# Recognition of a helical surface on GemA

The binder covered a largely helical surface of the GemA protein from Desulfitobacteriaceae, where an exposed tryptophan lay among aliphatic side chains and several arginines. The structures and binding effects described here, however plausible, were computed and not measured.

Target sequence: MARAALKDRNHMIRQIWGMAKELSMTEDELRAAMYQAAGKESMRLCSDKDLYLILCHLGRLKDLKKTQLGYATPQQLWKIRELEKQLGWTDNSKRLRKFMEKYSEIQKLEWLKFKQAGDLIESLKKVLKRERSKKDSQEKLQKA

Starting binder, an 82-residue miniprotein: MEEELLERLREAIRENPNFRFYVAELIALRGDIPKEDAIEIIREYGGFSDENIAVARDLLDYAYSLGEEEAERFYERIEAAQ

Co-folded model of the target and the binder:
């Protein structure tokens, strides 16, 4: 228990440094983020729970930064994944990527801009509606 | 010697202000992470020149060799640098 928690602590510390690099944070910015998330200005004062809360907060800052740069929101990305699932597109996202490429020149969800993600969602909803209508029609024919 | 390390520290801070933060915070974490992991964090995430990575290694080698009381005094000197 204590030994596993210590290894998790080392891993969380490394993750915080990695996220700080990814976010290009200054010392003041990272200390402010740590204080806001856990009430501590230094990692050595943080419990394992404090470190986890800091990681969660840095994740939210990453999402906000992407939104400020005009990228798709996490809610939009979640909706796209749900529509993919409802369509039965379980081919390691191959059909989704081809659909996205046809709509835009983008092959990765994290590269979608806000408007592109919204348009994709509406397009997937239309595809899903058509697929459900075809299925209903075929079931009525077979039943008859 | 400690004074030489602090002078090299000040030069590294002028080149990249985040240097002091990385070194000081990692020294503060010396009870939580091994020296090798601290050096890896600086090398991987710091964005420092090879010369300044060598300075950070020398600072960490020195700090990790100290007793707890001496390491805390050294940490405080690093925090106060620049």
């Amino acid at each position: 228990m204590a030994r596993a928690a210590l290894k998790d602590r080392n891993h969380m510390i490394r993750q915080i440094w990695g996220m700080a690099k990814e976010l290009s944070m200054t010392e003041d910015e990272l200390r402010a983020a740590m204080y806001q998330a856990a009430g501590k200005e230094s990692m050595r004062l943080c419990s394992d729970k404090d470190l986890y809360l800091i990681l969660c907060h840095l994740g939210r800052l990453k999402d906000l930064k992407k939104t400020q740069l005009g990228y798709a929101t996490p809610q939009q990305l979640w909706k796209i994944r749900e529509l993919e699932k409802q369509l039965g597109w379980t081919d390691n996202s191959k059909r989704l990527r081809k659909f996205m490429e046809k709509y835009s020149e983008i092959q990765k969800l994290e590269w979608l801009k806000f408007k592109q993600a919204g348009d994709l969602i509406e397009s997937l909803k239309k595809v899903l509606k058509r697929e459900r209508s075809k299925k209903d029609s075929q079931e009525k024919l077979q039943k008859a | 010697m400690e004074e030489e390390l602090l002078e090299r520290l000040r030069e590294a801070i002028r080149e990249n202000p985040n240097f002091r933060f990385y070194v000081a915070e990692l020294i503060a974490l010396r009870g939580d992470i091994p020296k090798e992991d601290a050096i890896e964090i600086i090398r991987e995430y710091g964005g420092f020149s090879d010369e300044n990575i060598a300075v950070a290694r020398d600072l960490l080698d020195y700090a990790y060799s100290l007793g707890e009381e001496e390491a805390e005094r050294f940490y405080e000197r690093i925090e106060a640098a620049q």

Initially, the binder's second and third helices met the target's Trp17 through Phe21, Tyr22, Glu25, Leu26, Ile41 and Tyr45, while acidic binder residues paired with target arginines. Each design was made from, and compared with, the best sequence so far, called the template.

## 1. E25Q and Y45R

The short version for E25Q with Y45R: much worse predicted binding. The binder's Glu25 had formed a salt bridge with the target's Arg31, and its Tyr45 had rested against the target's Trp17, Gly18 and Lys21. No dependable complex emerged, perhaps because removing an acid and adding a base suited this positive surface poorly.

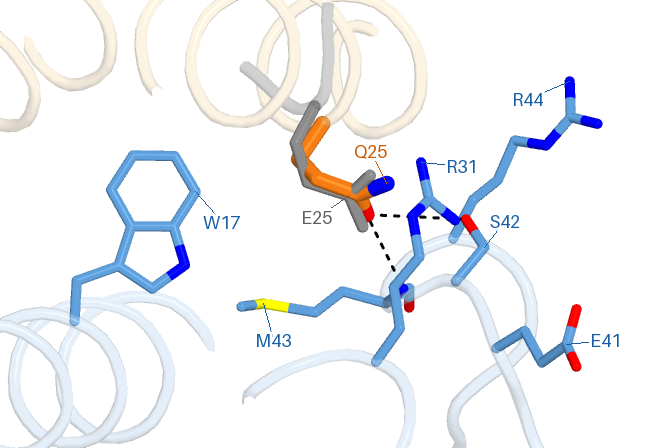
E25Q near the target's Trp17, Arg31 and Ser42, with the old side chain gray, the new one orange and target residues blue. In every panel, a dashed line is a polar contact in that particular model; the description keeps to bonds found in a majority of the models.

## 2. N18M, I33L and E76R

The sequence containing N18M, I33L and E76R was predicted to bind more tightly and became the template. In the binder's second helix, Met18 lay against the target's Thr26 and Glu27, which asparagine had only grazed. Loop residue Leu33 kept the contact with the target's Asn10 and reached Ile13. Position 76 had no steady partner before or after, though neighboring Tyr75 now met the target's Arg44. Fuller packing plausibly helped, but no replacement could be credited alone.

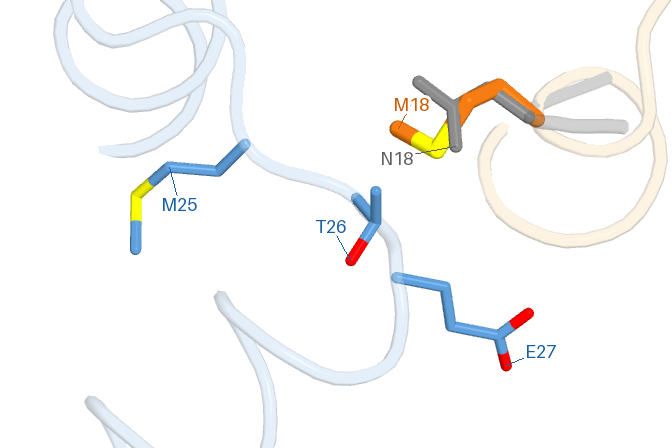
N18M beside the target's Met25, Thr26 and Glu27.

## 3. R20F, D32P and P34E

Predicted affinity for the R20F, D32P, P34E variant fell sharply. The binder's Arg20 and Asp32 had formed salt bridges with the target's Glu27 and Arg9, respectively, while its Pro34 had brushed the target's Asn10. Neither phenylalanine nor proline could supply those charges, a possible reason why no reliable complex was found.

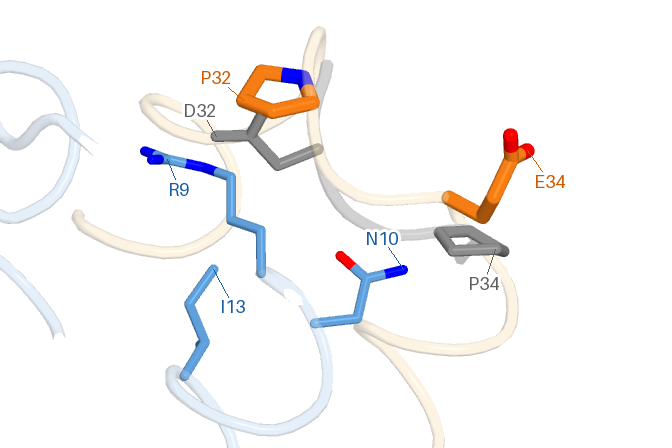
D32P and P34E near the target's Arg9, Asn10 and Ile13.

## 4. D37E

The D37E replacement greatly reduced predicted affinity. In the template's third helix, Asp37 had only skimmed the target's Asn10 and Arg14. Glutamate kept the charge and added one methylene group, yet yielded no credible bound structure. The contacts did not explain so large an effect.

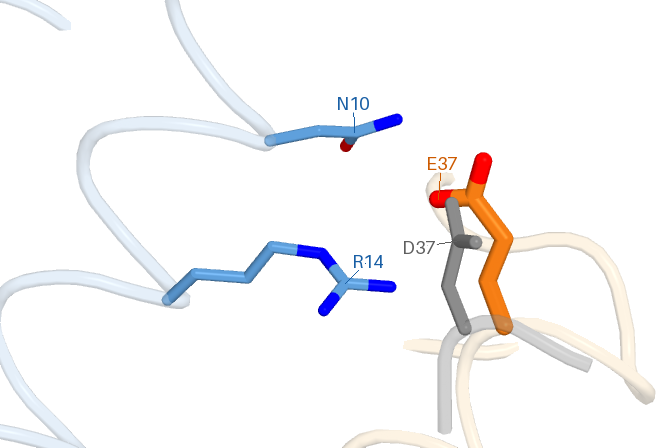
D37E beside the target's Asn10 and Arg14.

## 5. E25N and E40L

In short, E25N with E40L was predicted to worsen binding. The shorter, neutral Asn25 still touched the target's Trp17 but lost the salt bridge to Arg31 and hydrogen bond to Ser42. The binder's Leu40 gave up a faint contact with the target's Arg14, and its Tyr45 lost its packing. These losses suggested that Glu25 helped seat the binder.

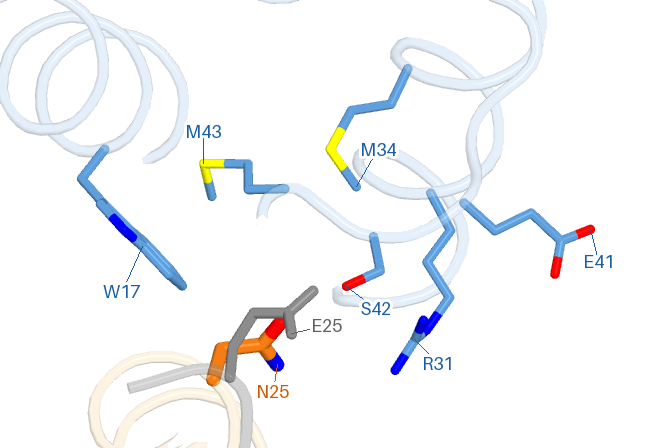
E25N near the target's Trp17, Arg31 and Ser42.

## 6. L26M

The sequence containing L26M was predicted to bind more tightly and was carried forward as the template. Both side chains at this position in the second helix packed against the target's Trp17. Flexible, sulfur-containing methionine may have fitted the indole ring better than branched leucine, although it gained no new partner.

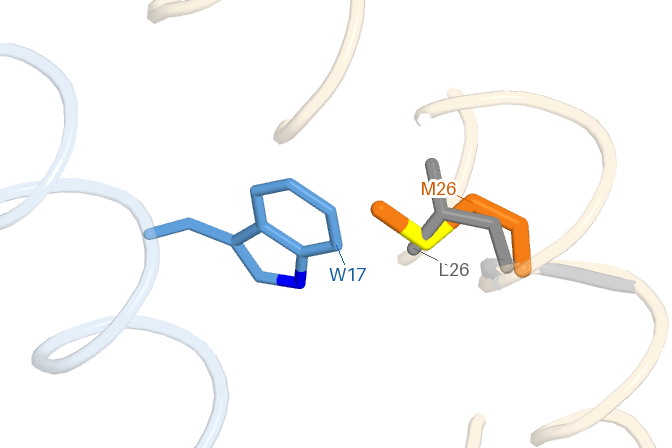
L26M against the target's Trp17.

## 7. M26Y and Y45M

Computed affinity for the M26Y, Y45M variant dropped steeply. Both binder positions had bordered the target's Trp17, and the new sequence gave no trustworthy complex. A rigid ring at 26 may have crowded the tryptophan, or methionine at 45 may have covered it poorly.

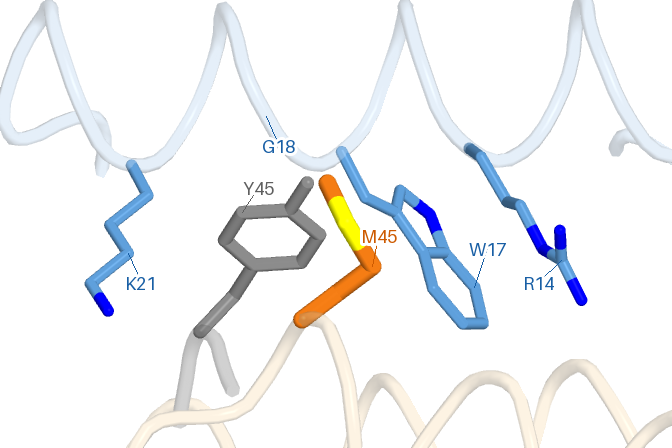
Y45M near the target's Arg14, Trp17, Gly18 and Lys21.

## 8. F21H, E25H and E40D

The replacements F21H, E25H and E40D severely reduced expected affinity. The binder's Phe21 had lain among the target's Trp17, Glu27, Leu30 and Arg31, whereas its Glu40 had been peripheral. Histidine offered neither phenylalanine's nonpolar face nor Glu25's charge for the target's Arg31, perhaps explaining why no convincing complex formed.

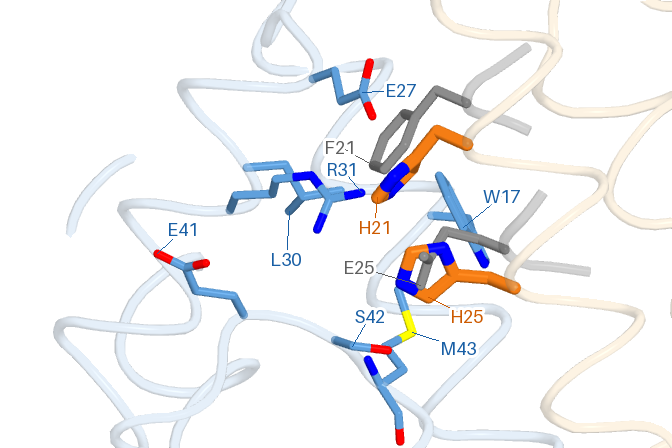
F21H and E25H near the target's Trp17, Glu27, Leu30 and Arg31.

## 9. D32P, Y45N and Y75F

The short version for D32P, Y45N and Y75F: worse predicted binding. The binder's Pro32 kept a backbone hydrogen bond to the target's Asn10 but lost Arg9. The smaller Asn45 reached the target's Trp17 and Lys21 but no longer Gly18, and Phe75, like tyrosine, grazed its Arg44. The binder's Glu79 also lost a salt bridge to the target's Arg31. Weaker charge pairing and thinner packing could both have contributed.

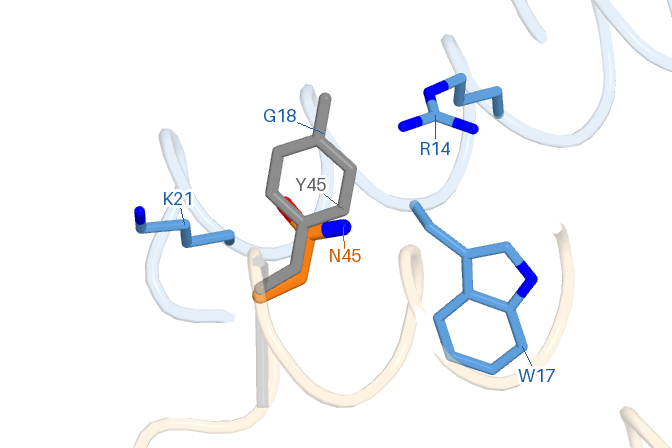
Y45N near the target's Trp17, Gly18 and Lys21.

## 10. D32Q, P34S and E44G

The sequence containing D32Q, P34S and E44G was predicted to bind far more loosely. The binder's Gln32 exchanged a salt bridge with the target's Arg9 for a hydrogen bond, and Ser34 made no lasting contact. The binder's Gly44 lost the bridge to the target's Arg14, gaining a backbone hydrogen bond to Lys21. Although binder Asp37 now paired with Arg14, binder Tyr45 slipped off the target's Trp17 and Gly18, possibly because glycine loosened the third helix.

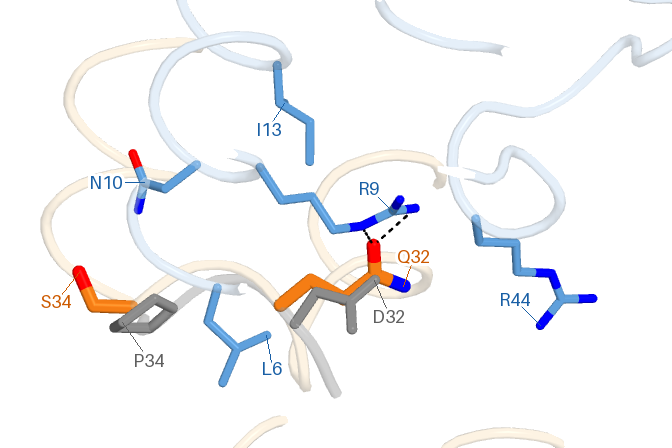
D32Q and P34S near the target's Arg9, Asn10 and Ile13.

## 11. F21L, E25L and I41H

Predicted affinity for the F21L, E25L, I41H variant went far down. All the original residues had touched the target's Trp17. The binder now sat differently, with Leu21 on the target's Leu61, Leu25 on its Lys65, and His41 lacking a steady partner. The old packing and charge pairing had apparently helped specify the site.

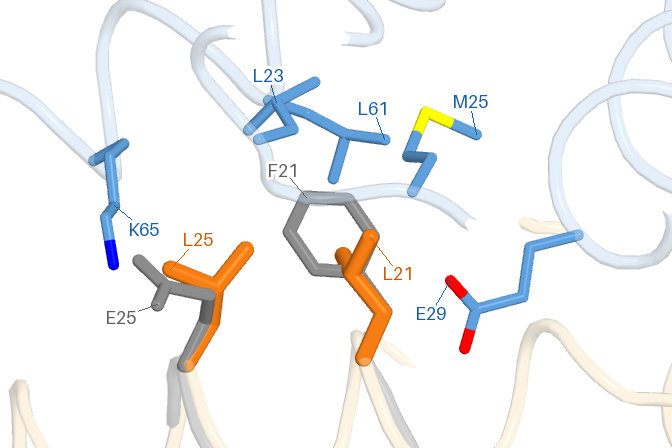
F21L and E25L, with the old binder overlaid on the new pose, near the target's Leu61 and Lys65.

## 12. Y45E

The Y45E replacement strongly reduced modelled affinity. Glutamate still touched the target's Trp17 and Gly18 but lost Lys21, despite its complementary charge. Farther away, the binder's Asp32 lost packing with the target's Arg9 and a backbone hydrogen bond to Asn10. A carboxylate seemed a poor stand-in for a broad aromatic ring here.

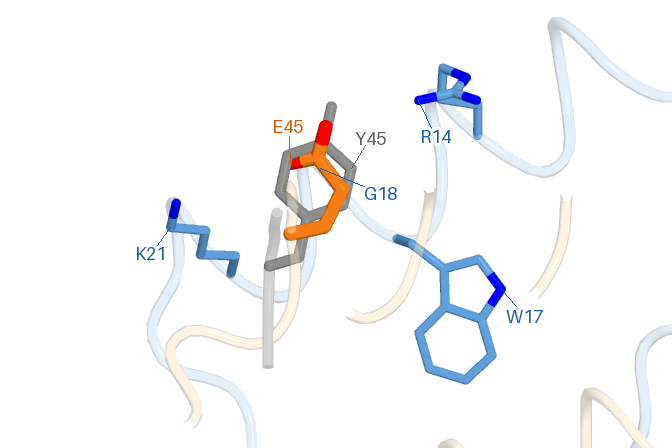
Y45E near the target's Trp17, Gly18 and Lys21.

## 13. A28G and E40S

In short, A28G with E40S was predicted to improve binding, and this design became the template. The binder's Ser40 formed a hydrogen bond with the target's Arg14, which glutamate had scarcely reached. In the second helix, Gly28 retained only slight contact with the target's Arg44, and neighboring Leu29 lost that contact. The new bond may have outweighed the lost packing, or glycine may have relieved crowding.

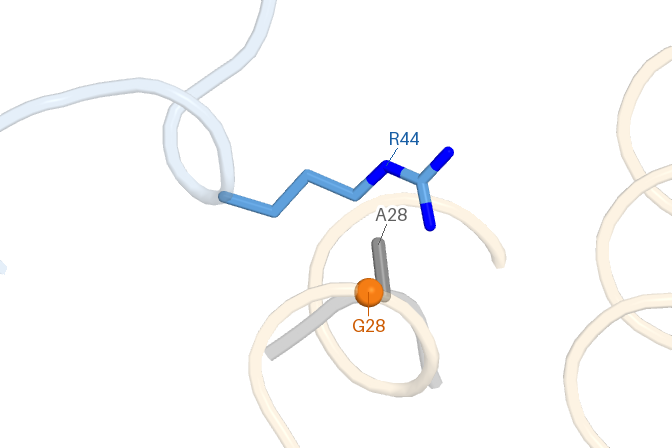
A28G beside the target's Arg44.

## 14. E25I, L29Y and D32Y

The sequence containing E25I, L29Y and D32Y was expected to bind much more loosely. It removed the binder acids paired with the target's Arg31 and Arg9, and put a bulky ring where leucine had fitted against the target's Ile13 and Met43. Lost charges or crowding could explain the absence of a dependable complex.

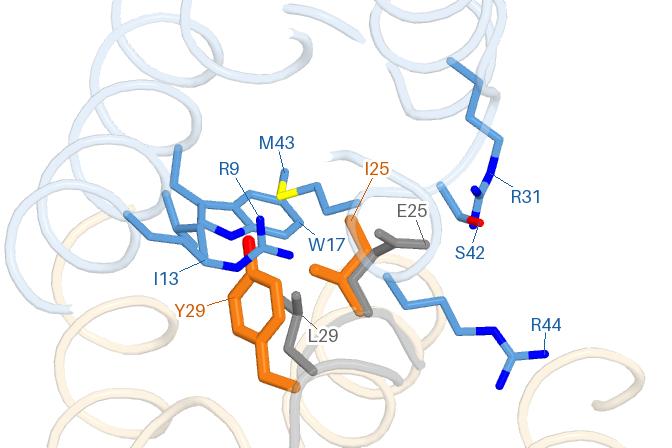
E25I and L29Y, overlaid on the earlier design's pose, near the target's Ile13, Trp17, Arg31 and Met43.

## 15. I41A

Computed affinity for the I41A variant fell greatly. From the third helix, isoleucine had packed against the target's Arg14 and Trp17, and with alanine no reliable bound arrangement appeared. A methyl group was probably too small to fill that space.

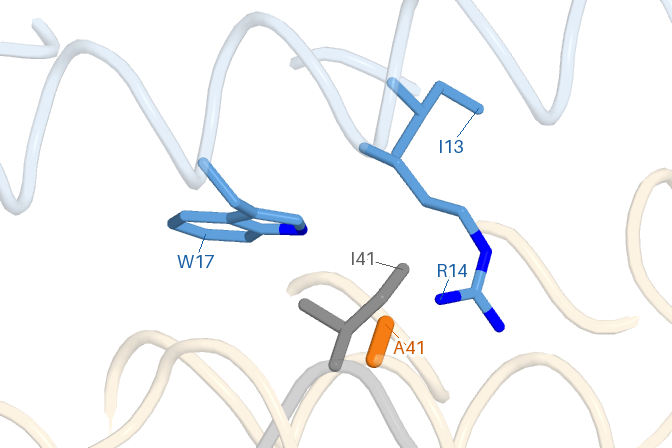
I41A near the target's Ile13, Arg14 and Trp17.

## 16. G28F and G47D

The G28F and G47D replacements sharply reduced predicted affinity. The binder's Phe28 gained packing against the target's Ser42 and Arg44, while loop residue Asp47, like glycine, only brushed its Lys21. However, binder residues Met18, Glu25 and Asp32 lost packing with the target's Glu27, Ser42 and Arg9, respectively. The ring may have pushed the second helix out of position.

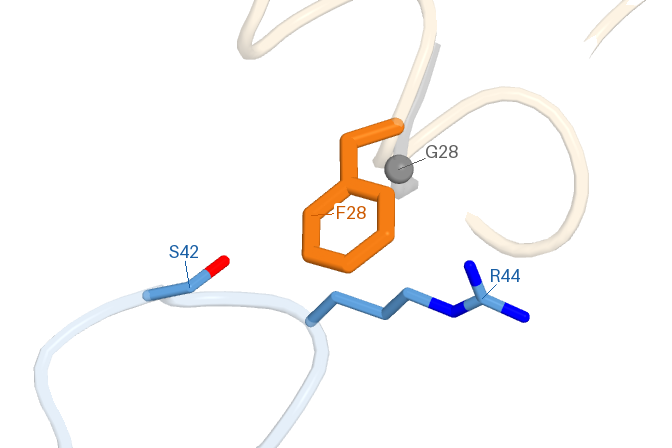
G28F beside the target's Ser42 and Arg44.

## What the target favored

The best sequence was design 13, which carried N18M, L26M, A28G, I33L, E40S and E76R and was predicted to bind far better than the start.

Final binder: MEEELLERLREAIRENPMFRFYVAEMIGLRGDLPKEDAISIIREYGGFSDENIAVARDLLDYAYSLGEEEAERFYRRIEAAQ

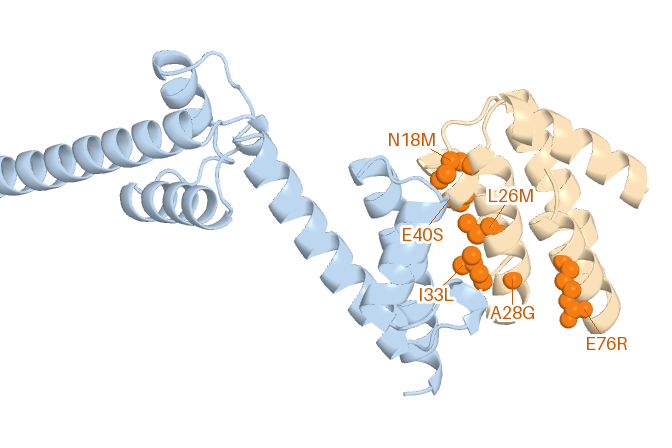
The final complex, with the target pale blue, the binder pale orange and side chains differing from the start shown as orange spheres.

The predictions favored enclosing the target's Trp17 with aromatic residues at binder positions 21, 22 and 45, methionine at 26 and isoleucine at 41. Single replacements supported the choices at 26, 41 and 45 most directly. Nearby, the binder's Leu29 covered the target's Ile13 and Met43.

Around this core, the models favored binder acids at 25, 32, 44 and 72, facing the target's Arg31, Arg9, Arg14 and Arg44, respectively, and binder Arg20 opposite the target's Glu27. Met18, Gly28, Leu33 and Ser40 suited the binder's rim. Evidence for these preferences came only from contacts or combined replacements.

The predictions argued against shrinking the binder's Ile41, making position 45 acidic or lengthening Asp37 and, less directly, against removing the acids at 25 and 32 or placing bulky rings at 26, 28 and 29.